Fitting a nanobody to a phage connector helix

The site is mostly one helix, where small alanines and greasy leucines lie among charged aspartate, glutamate and arginine side chains. The chemical problem is to cover the nonpolar surface while leaving nearby charges a partner or access to water. The target is a head-to-tail connector complex protein from an unclassified Caudoviricetes phage, possibly just one domain of it.

Target sequence: MVSRVGSNQFSKRLRLRKEKFEGASERMLKDAATAALEVMAANTPVDTSRALSNWLVTRDGPSSDYIEAHTPGKRGSTASMSLADTLALGRAEIEMFDMSRDADLFITNNTPYLRYNNGSTLTLLGQQAAKSALVGAKLFS

Starting nanobody: QVQLQESGGGLVQAGGSLRLSCAVSGITNHNYAIYWYRQAPGKQRELVAIITAGGITKYADSAKGRFTISRDNTKNTVYLQMDNLKPEDTAVYYCNAYFNLLYYWGQGTQVTVSS

The two are predicted to dock like this:
Amino acid sequence: MVSRVGSNQFSKRLRLRKEKFEGASERMLKDAATAALEVMAANTPVDTSRALSNWLVTRDGPSSDYIEAHTPGKRGSTASMSLADTLALGRAEIEMFDMSRDADLFITNNTPYLRYNNGSTLTLLGQQAAKSALVGAKLFS
Amino acid sequence: QVQLQESGGGLVQAGGSLRLSCAVSGITNHNYAIYWYRQAPGKQRELVAIITAGGITKYADSAKGRFTISRDNTKNTVYLQMDNLKPEDTAVYYCNAYFNLLYYWGQGTQVTVSS
Repeated sequence: MVSRVGSNQFSKRLRLRKEKFEGASERMLKDAATAALEVMAANTPVDTSRALSNWLVTRDGPSSDYIEAHTPGKRGSTASMSLADTLALGRAEIEMFDMSRDADLFITNNTPYLRYNNGSTLTLLGQQAAKSALVGAKLFS
Repeated sequence: QVQLQESGGGLVQAGGSLRLSCAVSGITNHNYAIYWYRQAPGKQRELVAIITAGGITKYADSAKGRFTISRDNTKNTVYLQMDNLKPEDTAVYYCNAYFNLLYYWGQGTQVTVSS
């Protein structure tokens, strides 16, 4: 691992900053973060469950962690469990976001090989999903 | 097809306890996470607790120290043990599962805590 945090070539992350979304509610930001997490996690290559398990949500800065898979194993046999756990843990952190205390939600993946294969595509998908959730919330309340 | 059925709700006096159950059918393994949400009249639905497929638990601040989520994979059932109940805990409680890229919801069970 060349860099722990902040490297756009090594760490892939999405930052949702409340100050960039003037007029957005706390619920709208949570929904945008959830949409981003879901699309990035669901589209992560599943060669092992480890890359999938490393979509980590934090509030106090981007995660520098690179964790073991939630459910280790060969491709396909444990990916659905690791996906479910990734989403559950991330959604729990998102639901704990409090606009009076927190400035940001970060979704970070420090898996080294994502930087060259799918990482930028995944963060673009996440950004697009977050934007779509915000636009949809404004149009349909 | 996946179905979730909550049970165990009811009327209880403040300080009392209830155990909610979420029976999961239509999933033959335990590769799902369960969320408990609640919704009081006129309020937004809020997360109460989660349990991952791997058994890791997380709680909303309002639930910490009073509520315990657990799972019994042999019965495909997730439980929410609620102790030291307060009138503010009065709500419809829903279990929610994520499985195969979809979220599934139960019909809810009413919990009413009287003073």

Every structure here, and every gain, loss or tie, is a computed estimate rather than a measurement. Numbering runs sequentially along each chain, not by an antibody scheme. All replacements are in the binder, and each step is made on and compared with the running best, initially the starting nanobody.

1. Q: Tyr35 in CDR1 lies against target Ala88 and Arg91 and hydrogen-bonds to the Ala88 backbone, while Thr52 in CDR2 touches target Asp85 and Leu89. Do Tyr35→Gln and Thr52→Phe likely improve, impair or maintain binding?
A: They are predicted to impair it greatly and are dropped. The variant has no reliable placement. Glutamine may fall short of the backbone, or phenylalanine may crowd the helix.

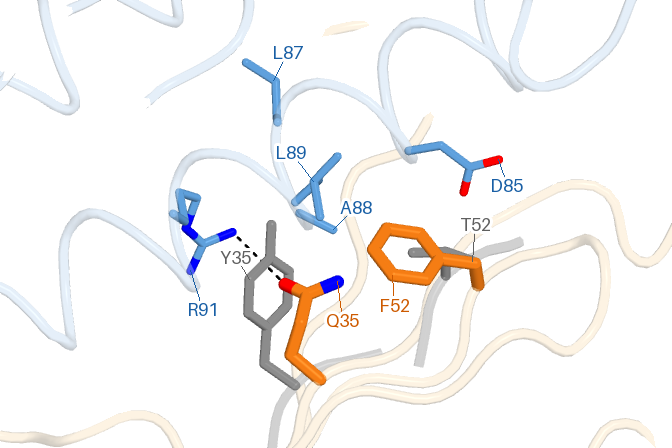
Tyr35→Gln and Thr52→Phe near target Asp85, Ala88, Leu89 and Arg91, with old side chains gray, new ones orange and target residues blue. Only one of the repeated predictions is pictured each time, with dashes for its possible hydrogen bonds; some don't hold up in repeat predictions, and the text doesn't count them.

2. Q: In CDR3, Tyr98 rests on target Leu83 and Leu87, and Tyr103 hydrogen-bonds to target Glu38 and Arg91. Do Tyr98→His and Tyr103→Asn improve complementarity?
A: No, predicted binding is about unchanged, and the running best stays. His98 hydrogen-bonds to target Arg91, which Asn103 only grazes. The new bond may offset some lost contact.

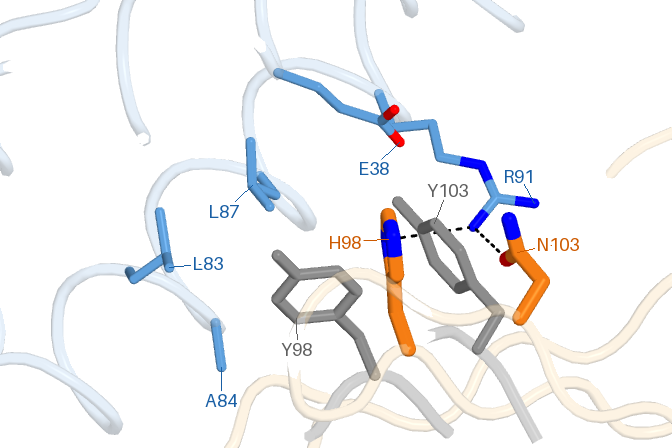
Tyr98→His and Tyr103→Asn near target Glu38, Leu83, Leu87 and Arg91.

3. Q: Asn31 in CDR1 touches target Met81, and Ile50 in CDR2 covers target Ala88. Do Asn31→Asp and Ile50→Gly make this a weaker binder?
A: Yes, much weaker in the prediction, so neither is kept. No binding geometry is dependable. Glycine probably leaves a cavity over the alanine, and a charge beside methionine may add to the cost.

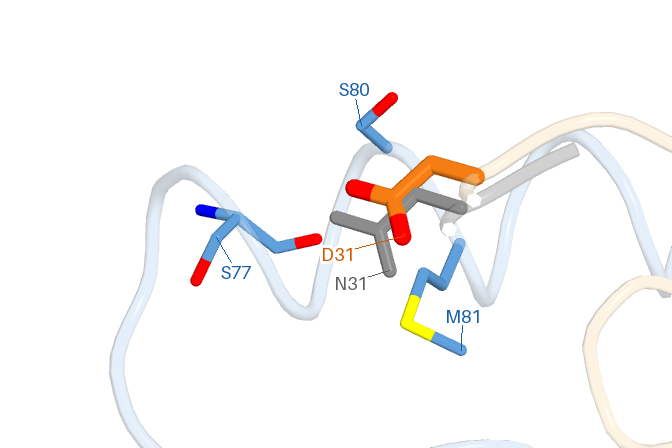
Asn31→Asp near target Ser77, Ser80 and Met81.

4. Q: Tyr98 meets target Leu83 and Leu87, while Leu102, also in CDR3, has no lasting contact. Does binding get worse or better with Tyr98→Leu and Leu102→Asn?
A: Most likely neither, by the estimate, and the running best stands. Leu98 still reaches target Leu87, binder Leu101 takes up target Leu83, and Asn102 stays unengaged. The nonpolar coverage seems simply to be redistributed.

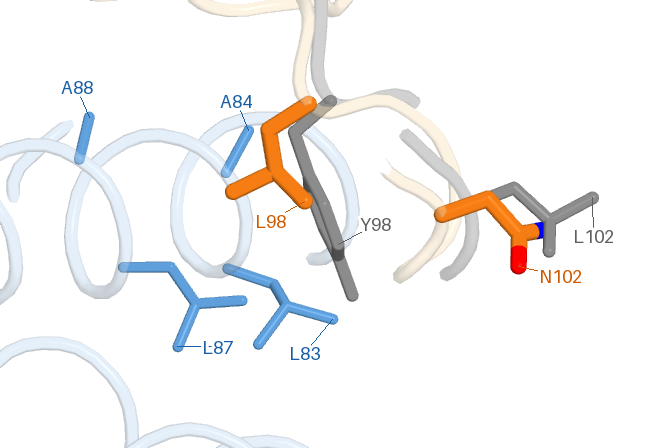
Tyr98→Leu and Leu102→Asn near target Leu83, Ala84, Leu87 and Ala88.

5. Q: Ala33 in CDR1 sits against target Ala84, and Leu101 in CDR3 brushes target Ala42 and Leu83. Is binding worse or better with Ala33→Lys and Leu101→Val?
A: Far worse, as modelled, and both are discarded. The complex is too uncertain to read. A long, charged lysine plausibly cannot fit where alanine meets alanine, though valine's share is unknown.

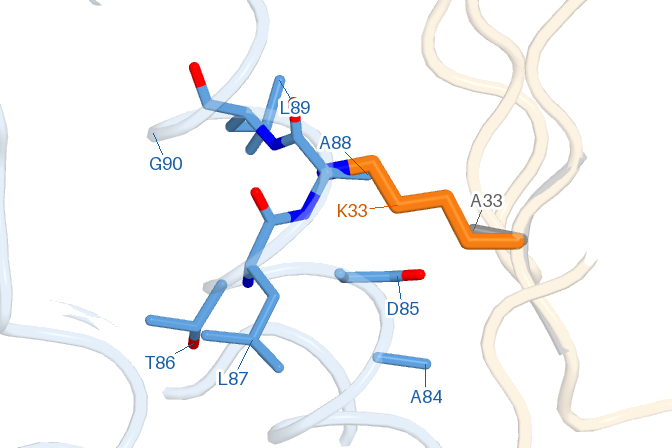
Ala33→Lys, laid onto the earlier design's pose, near target Ala84, Asp85 and Ala88.

6. Q: Ile50 covers target Ala88, and Tyr98 leans on target Leu83 and Leu87. Estimate whether Ile50→Asn with Tyr98→Met improves, impairs or maintains binding.
A: The pair is predicted to impair it and is set aside. No trustworthy pose emerges. Position 98 has already tolerated other side chains, so suspicion falls on the polar asparagine facing a nonpolar spot.

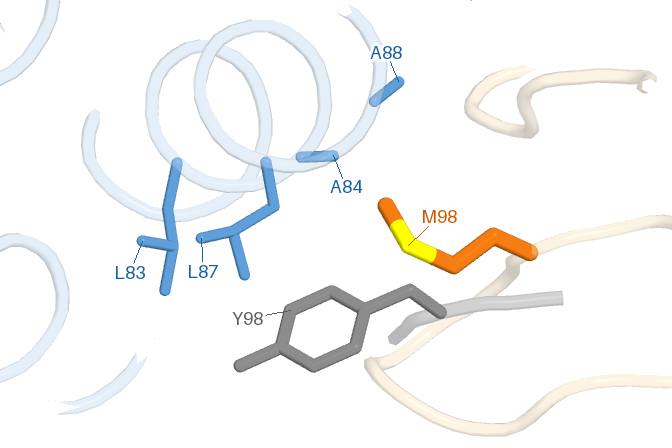
Tyr98→Met near target Leu83, Ala84, Leu87 and Ala88.

7. Q: His30 in CDR1 skims target Met81, and Tyr98 lies on target Leu83 and Leu87. Do His30→Ser and Tyr98→Asp improve complementarity?
A: No, computed binding is about level, so the running best remains. Ser30 makes no stable contact, and Asp98 just reaches target Arg91. Elsewhere, binder Lys58 leaves target Ala92 and forms a salt bridge with Glu93, while binder Leu47 and Ile56 meet target Met96 and Leu89. These gains may balance the missing ring.

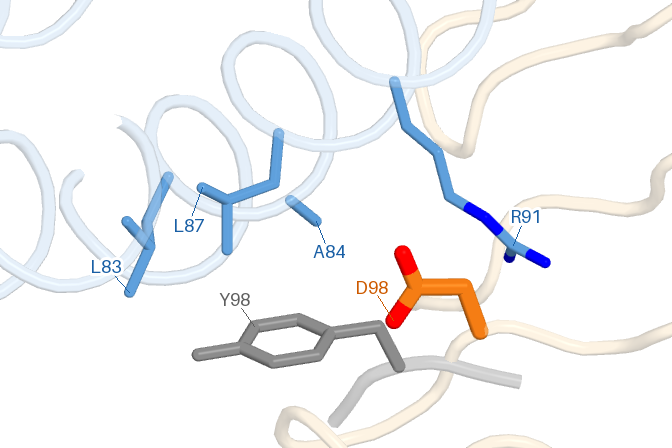
Tyr98→Asp near target Leu83, Ala84, Leu87 and Arg91.

8. Q: His30 only skims target Met81, and Ile56 in CDR2 only skims target Leu89. Do His30→Ser and Ile56→Leu weaken binding?
A: No, it is predicted to be stronger, and this becomes the running best. Ser30 has no steady partner, but Leu56 settles against target His70 and Leu89, perhaps because it branches farther from the backbone. Binder Thr52 gains a hydrogen bond to target Asp85, while binder Tyr103 loses its bond to target Glu38. Neither replacement is tested alone.

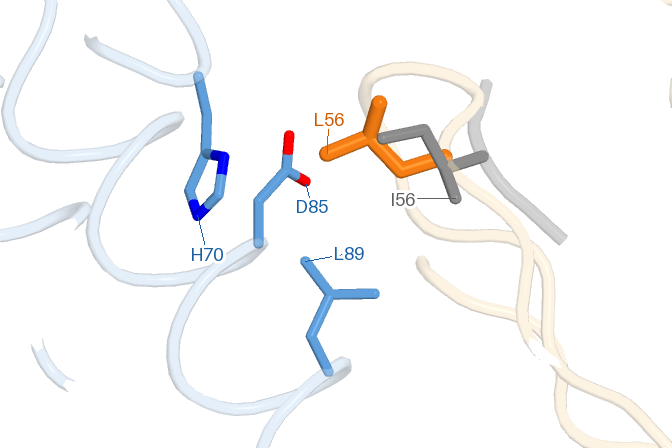
Ile56→Leu near target His70, Asp85 and Leu89.

9. Q: Thr52 now hydrogen-bonds to target Asp85 and touches Ala88 and Leu89. Lys58 in CDR2 contacts target Leu89, bonds to its backbone and pairs with Glu93. Does binding get worse or better with Thr52→Ile and Lys58→Arg?
A: Better, the prediction says, and both are carried forward. Ile52 gives up the hydrogen bond but adds target His70 to its neighbours, as binder Leu56 lets go of it. Arg58 loses the backbone bond but keeps the Leu89 contact and the salt bridge. Fuller nonpolar filling may outweigh the lost bonds.

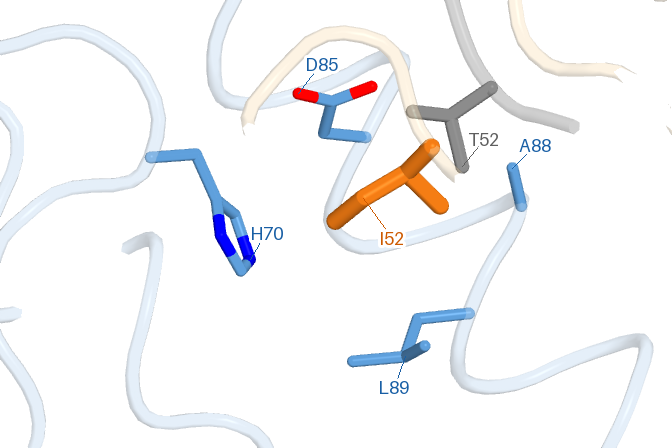
Thr52→Ile near target His70, Asp85, Ala88 and Leu89.

10. Q: The backbone of Gly54 in CDR2 hydrogen-bonds to target Asp85, and Tyr103 now only grazes target Arg91. Is binding worse or better with Gly54→Leu and Tyr103→Asn?
A: Much worse, by computation, and the pair is dropped. The binder finds no convincing position. Asn103 was tolerated in step 2, so leucine is the likelier cause, perhaps distorting the turn that holds the aspartate.

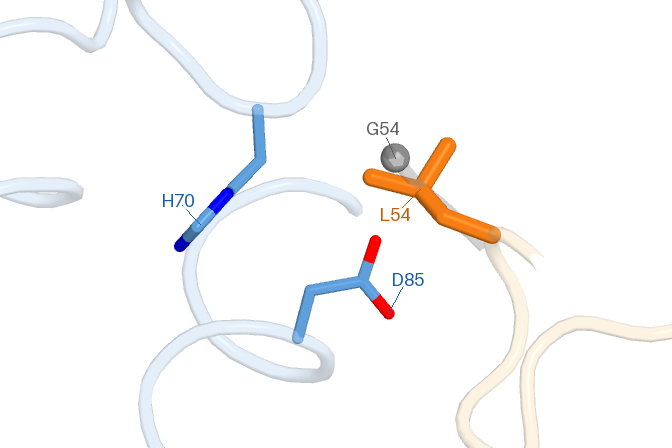
Gly54→Leu near target His70 and Asp85.

11. Q: Ile52 nestles among target His70, Asp85, Ala88 and Leu89, and Gly54 offers its backbone to Asp85. Do Ile52→Tyr and Gly54→Tyr likely improve, impair or maintain binding?
A: They are expected to impair it severely, and neither stays. The docking is uncertain, but two large rings probably overfill a place where the loop runs close to the helix.

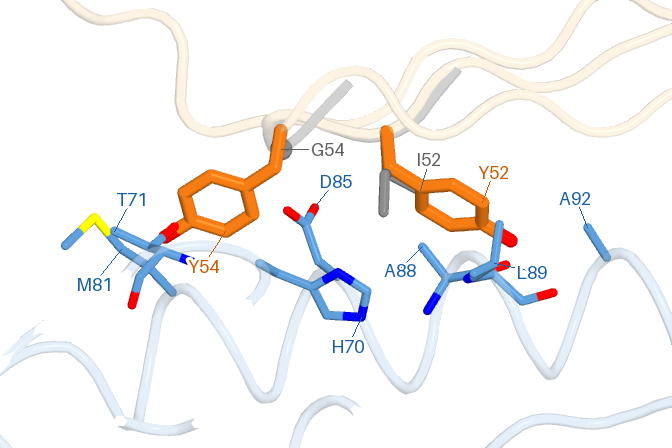
Ile52→Tyr and Gly54→Tyr, laid onto the earlier design's pose, near target His70, Asp85, Ala88 and Leu89.

12. Q: Ile52 fills the space between target His70, Asp85, Ala88 and Leu89, and Leu56 rests on that same leucine. Do Ile52→Lys and Leu56→Tyr improve complementarity?
A: No, predicted binding worsens sharply, and both are discarded. There is no reliable pose to inspect. Lysine could in principle pair with the aspartate, but burying its charge may cost more, and tyrosine may be too bulky.

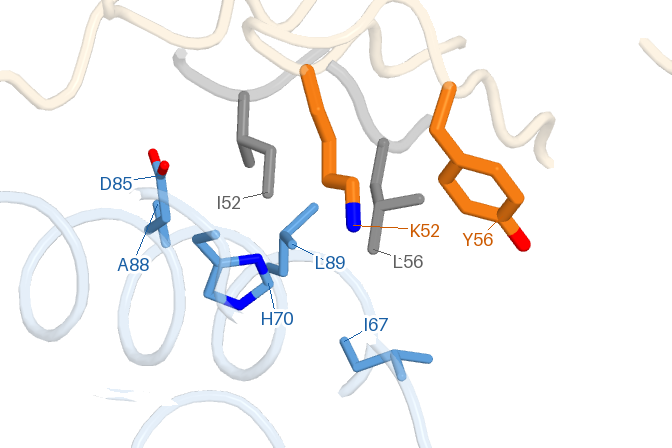
Ile52→Lys and Leu56→Tyr near target Ile67, His70, Asp85 and Leu89.

13. Q: Ala33 now lightly touches target Ala88, while Arg58 lies along target Leu89 and pairs with Glu93. Do Ala33→Tyr and Arg58→Asp make this a weaker binder?
A: Yes, far weaker as modelled, so the running best stands. The arrangement is unresolved. Aspartate would replace attraction to the glutamate with repulsion, and tyrosine, like lysine earlier, may be too large for position 33.

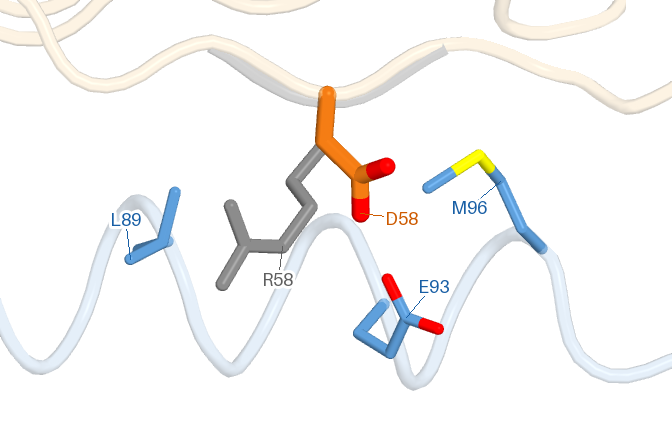
Arg58→Asp, laid onto the earlier design's pose, near target Leu89, Glu93 and Met96.

14. Q: Arg58 contacts target Leu89 and Glu93, and Tyr98 now touches target Ala84 and hydrogen-bonds to Arg91. Does binding get worse or better with Arg58→Lys and Tyr98→Leu?
A: Much worse, according to the estimate, and neither is kept. Lys58 retains both contacts and adds a bond to the backbone of target Val57. Leu98 touches target Ala88 and makes no bond to Arg91. That loss may matter, but both residues were tolerated earlier, and the contacts do not explain so large a drop.

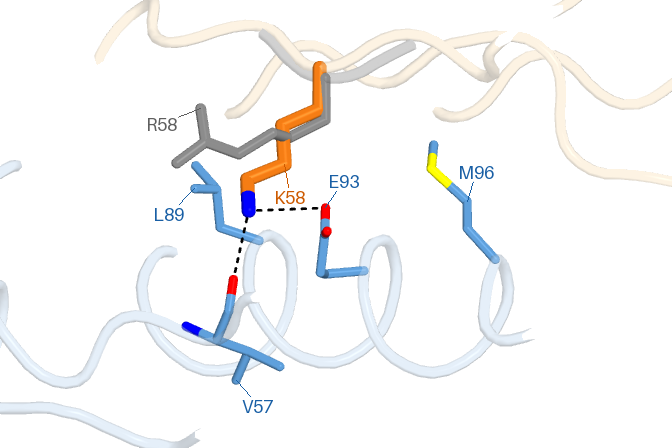
Arg58→Lys near target Val57, Leu89, Glu93 and Met96.

15. Q: Tyr98 meets target Ala84 and Arg91, while Leu101 now has no lasting contact. Is binding worse or better with Tyr98→Trp and Leu101→Phe?
A: Better, as computed, and this is the new running best. Trp98 spreads across target Ala84, Ala88 and Arg91 and hydrogen-bonds to the Ala84 backbone. Phe101 covers target Leu83 and Ala84, though binder Ile52 loses target Ala88. Broad rings seem to suit the flat surface left by small alanines, but their shares cannot be separated.

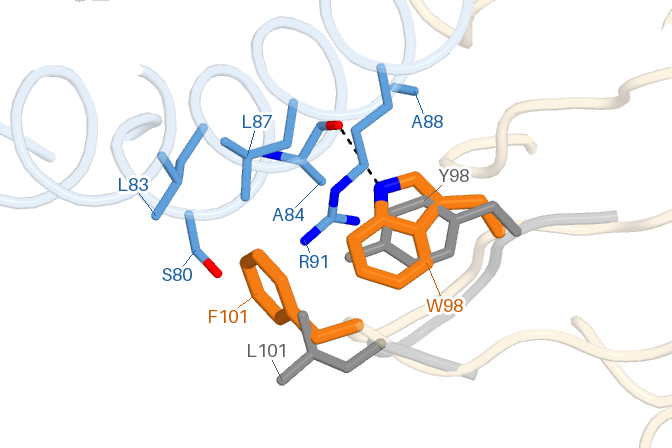
Tyr98→Trp and Leu101→Phe near target Leu83, Ala84, Ala88 and Arg91.

16. Q: Tyr35 rests on target Ala88 and bonds to its backbone, and Ile52 contacts target His70, Asp85 and Leu89. Estimate whether Tyr35→His with Ile52→Leu improves, impairs or maintains binding.
A: The pair is predicted to impair it heavily and is dropped. No placement can be trusted. Histidine, like glutamine, may lack the reach, or position 52 may need the early branching shared by threonine and isoleucine.

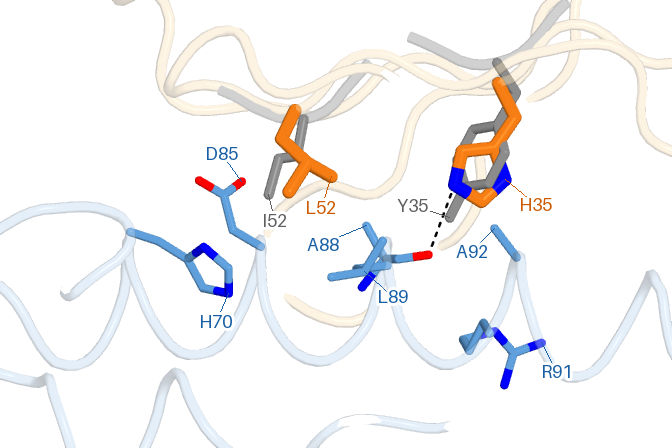
Tyr35→His and Ile52→Leu near target His70, Asp85, Ala88 and Leu89.

17. Q: Leu56 touches target Leu89, and Phe101 covers target Leu83 and Ala84. Do Leu56→Ile and Phe101→Gly improve complementarity?
A: No, predicted binding worsens, and the running best stays. Ile56 still meets target Leu89, but Gly101 holds nothing, and binder Trp98 loses its bond to the target Ala84 backbone. The phenyl ring may both cover the helix and brace the tryptophan.

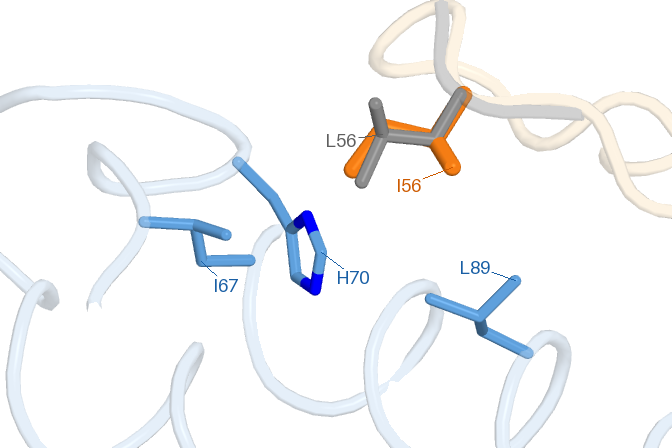
Leu56→Ile near target Ile67, His70 and Leu89.

The overall best is the design from step 15, predicted to bind far better than the start and with a confidently modelled interface. It carries His30→Ser, Thr52→Ile, Ile56→Leu, Lys58→Arg, Tyr98→Trp and Leu101→Phe.

Final nanobody: QVQLQESGGGLVQAGGSLRLSCAVSGITNSNYAIYWYRQAPGKQRELVAIIIAGGLTRYADSAKGRFTISRDNTKNTVYLQMDNLKPEDTAVYYCNAWFNFLYYWGQGTQVTVSS

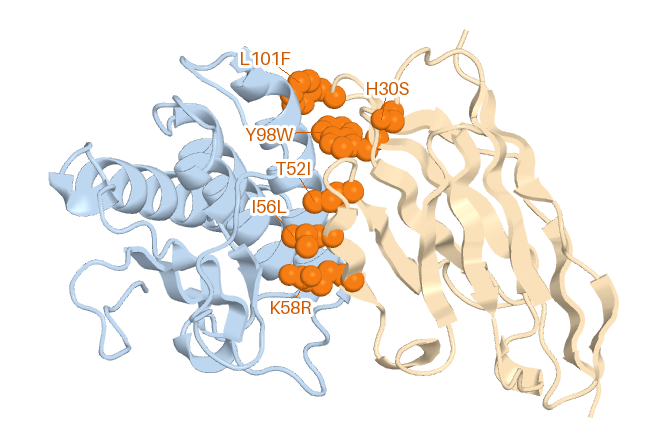
The whole final complex, with the target pale blue, the binder pale orange and side chains that differ from the start as orange spheres.

What does this target want? Since replacements came in pairs, preferences at single positions are inferences. The predictions favor nonpolar cover along the target helix from Leu83 to Ala92, secured by hydrogen bonds. In the binder, that means broad aromatics at 98 and 101 around target Ala84, Tyr35 reaching the target Ala88 backbone, and Ile50 covering that alanine. Binder Ile52 and Leu56 supply medium-sized aliphatic cover for target Leu89, while the backbone of binder Ala53 and Gly54 holds target Asp85.

A long, positive side chain is favored at binder position 58, although its salt bridge to target Glu93 does not persist in the final model. The framework also contributes: binder Tyr37 bonds to target Glu95, binder Leu47 covers target Ala92 and Met96, and binder Asp61 pairs with target Arg101. Binder positions 30, 102 and 103 appear more forgiving.

The predictions argue against bulk at binder positions 33 and 54, rings, lysine or even leucine at 52, shorter side chains at 35, glycine or a polar group at 50, negative charge at 58, and stripping the ring from 101.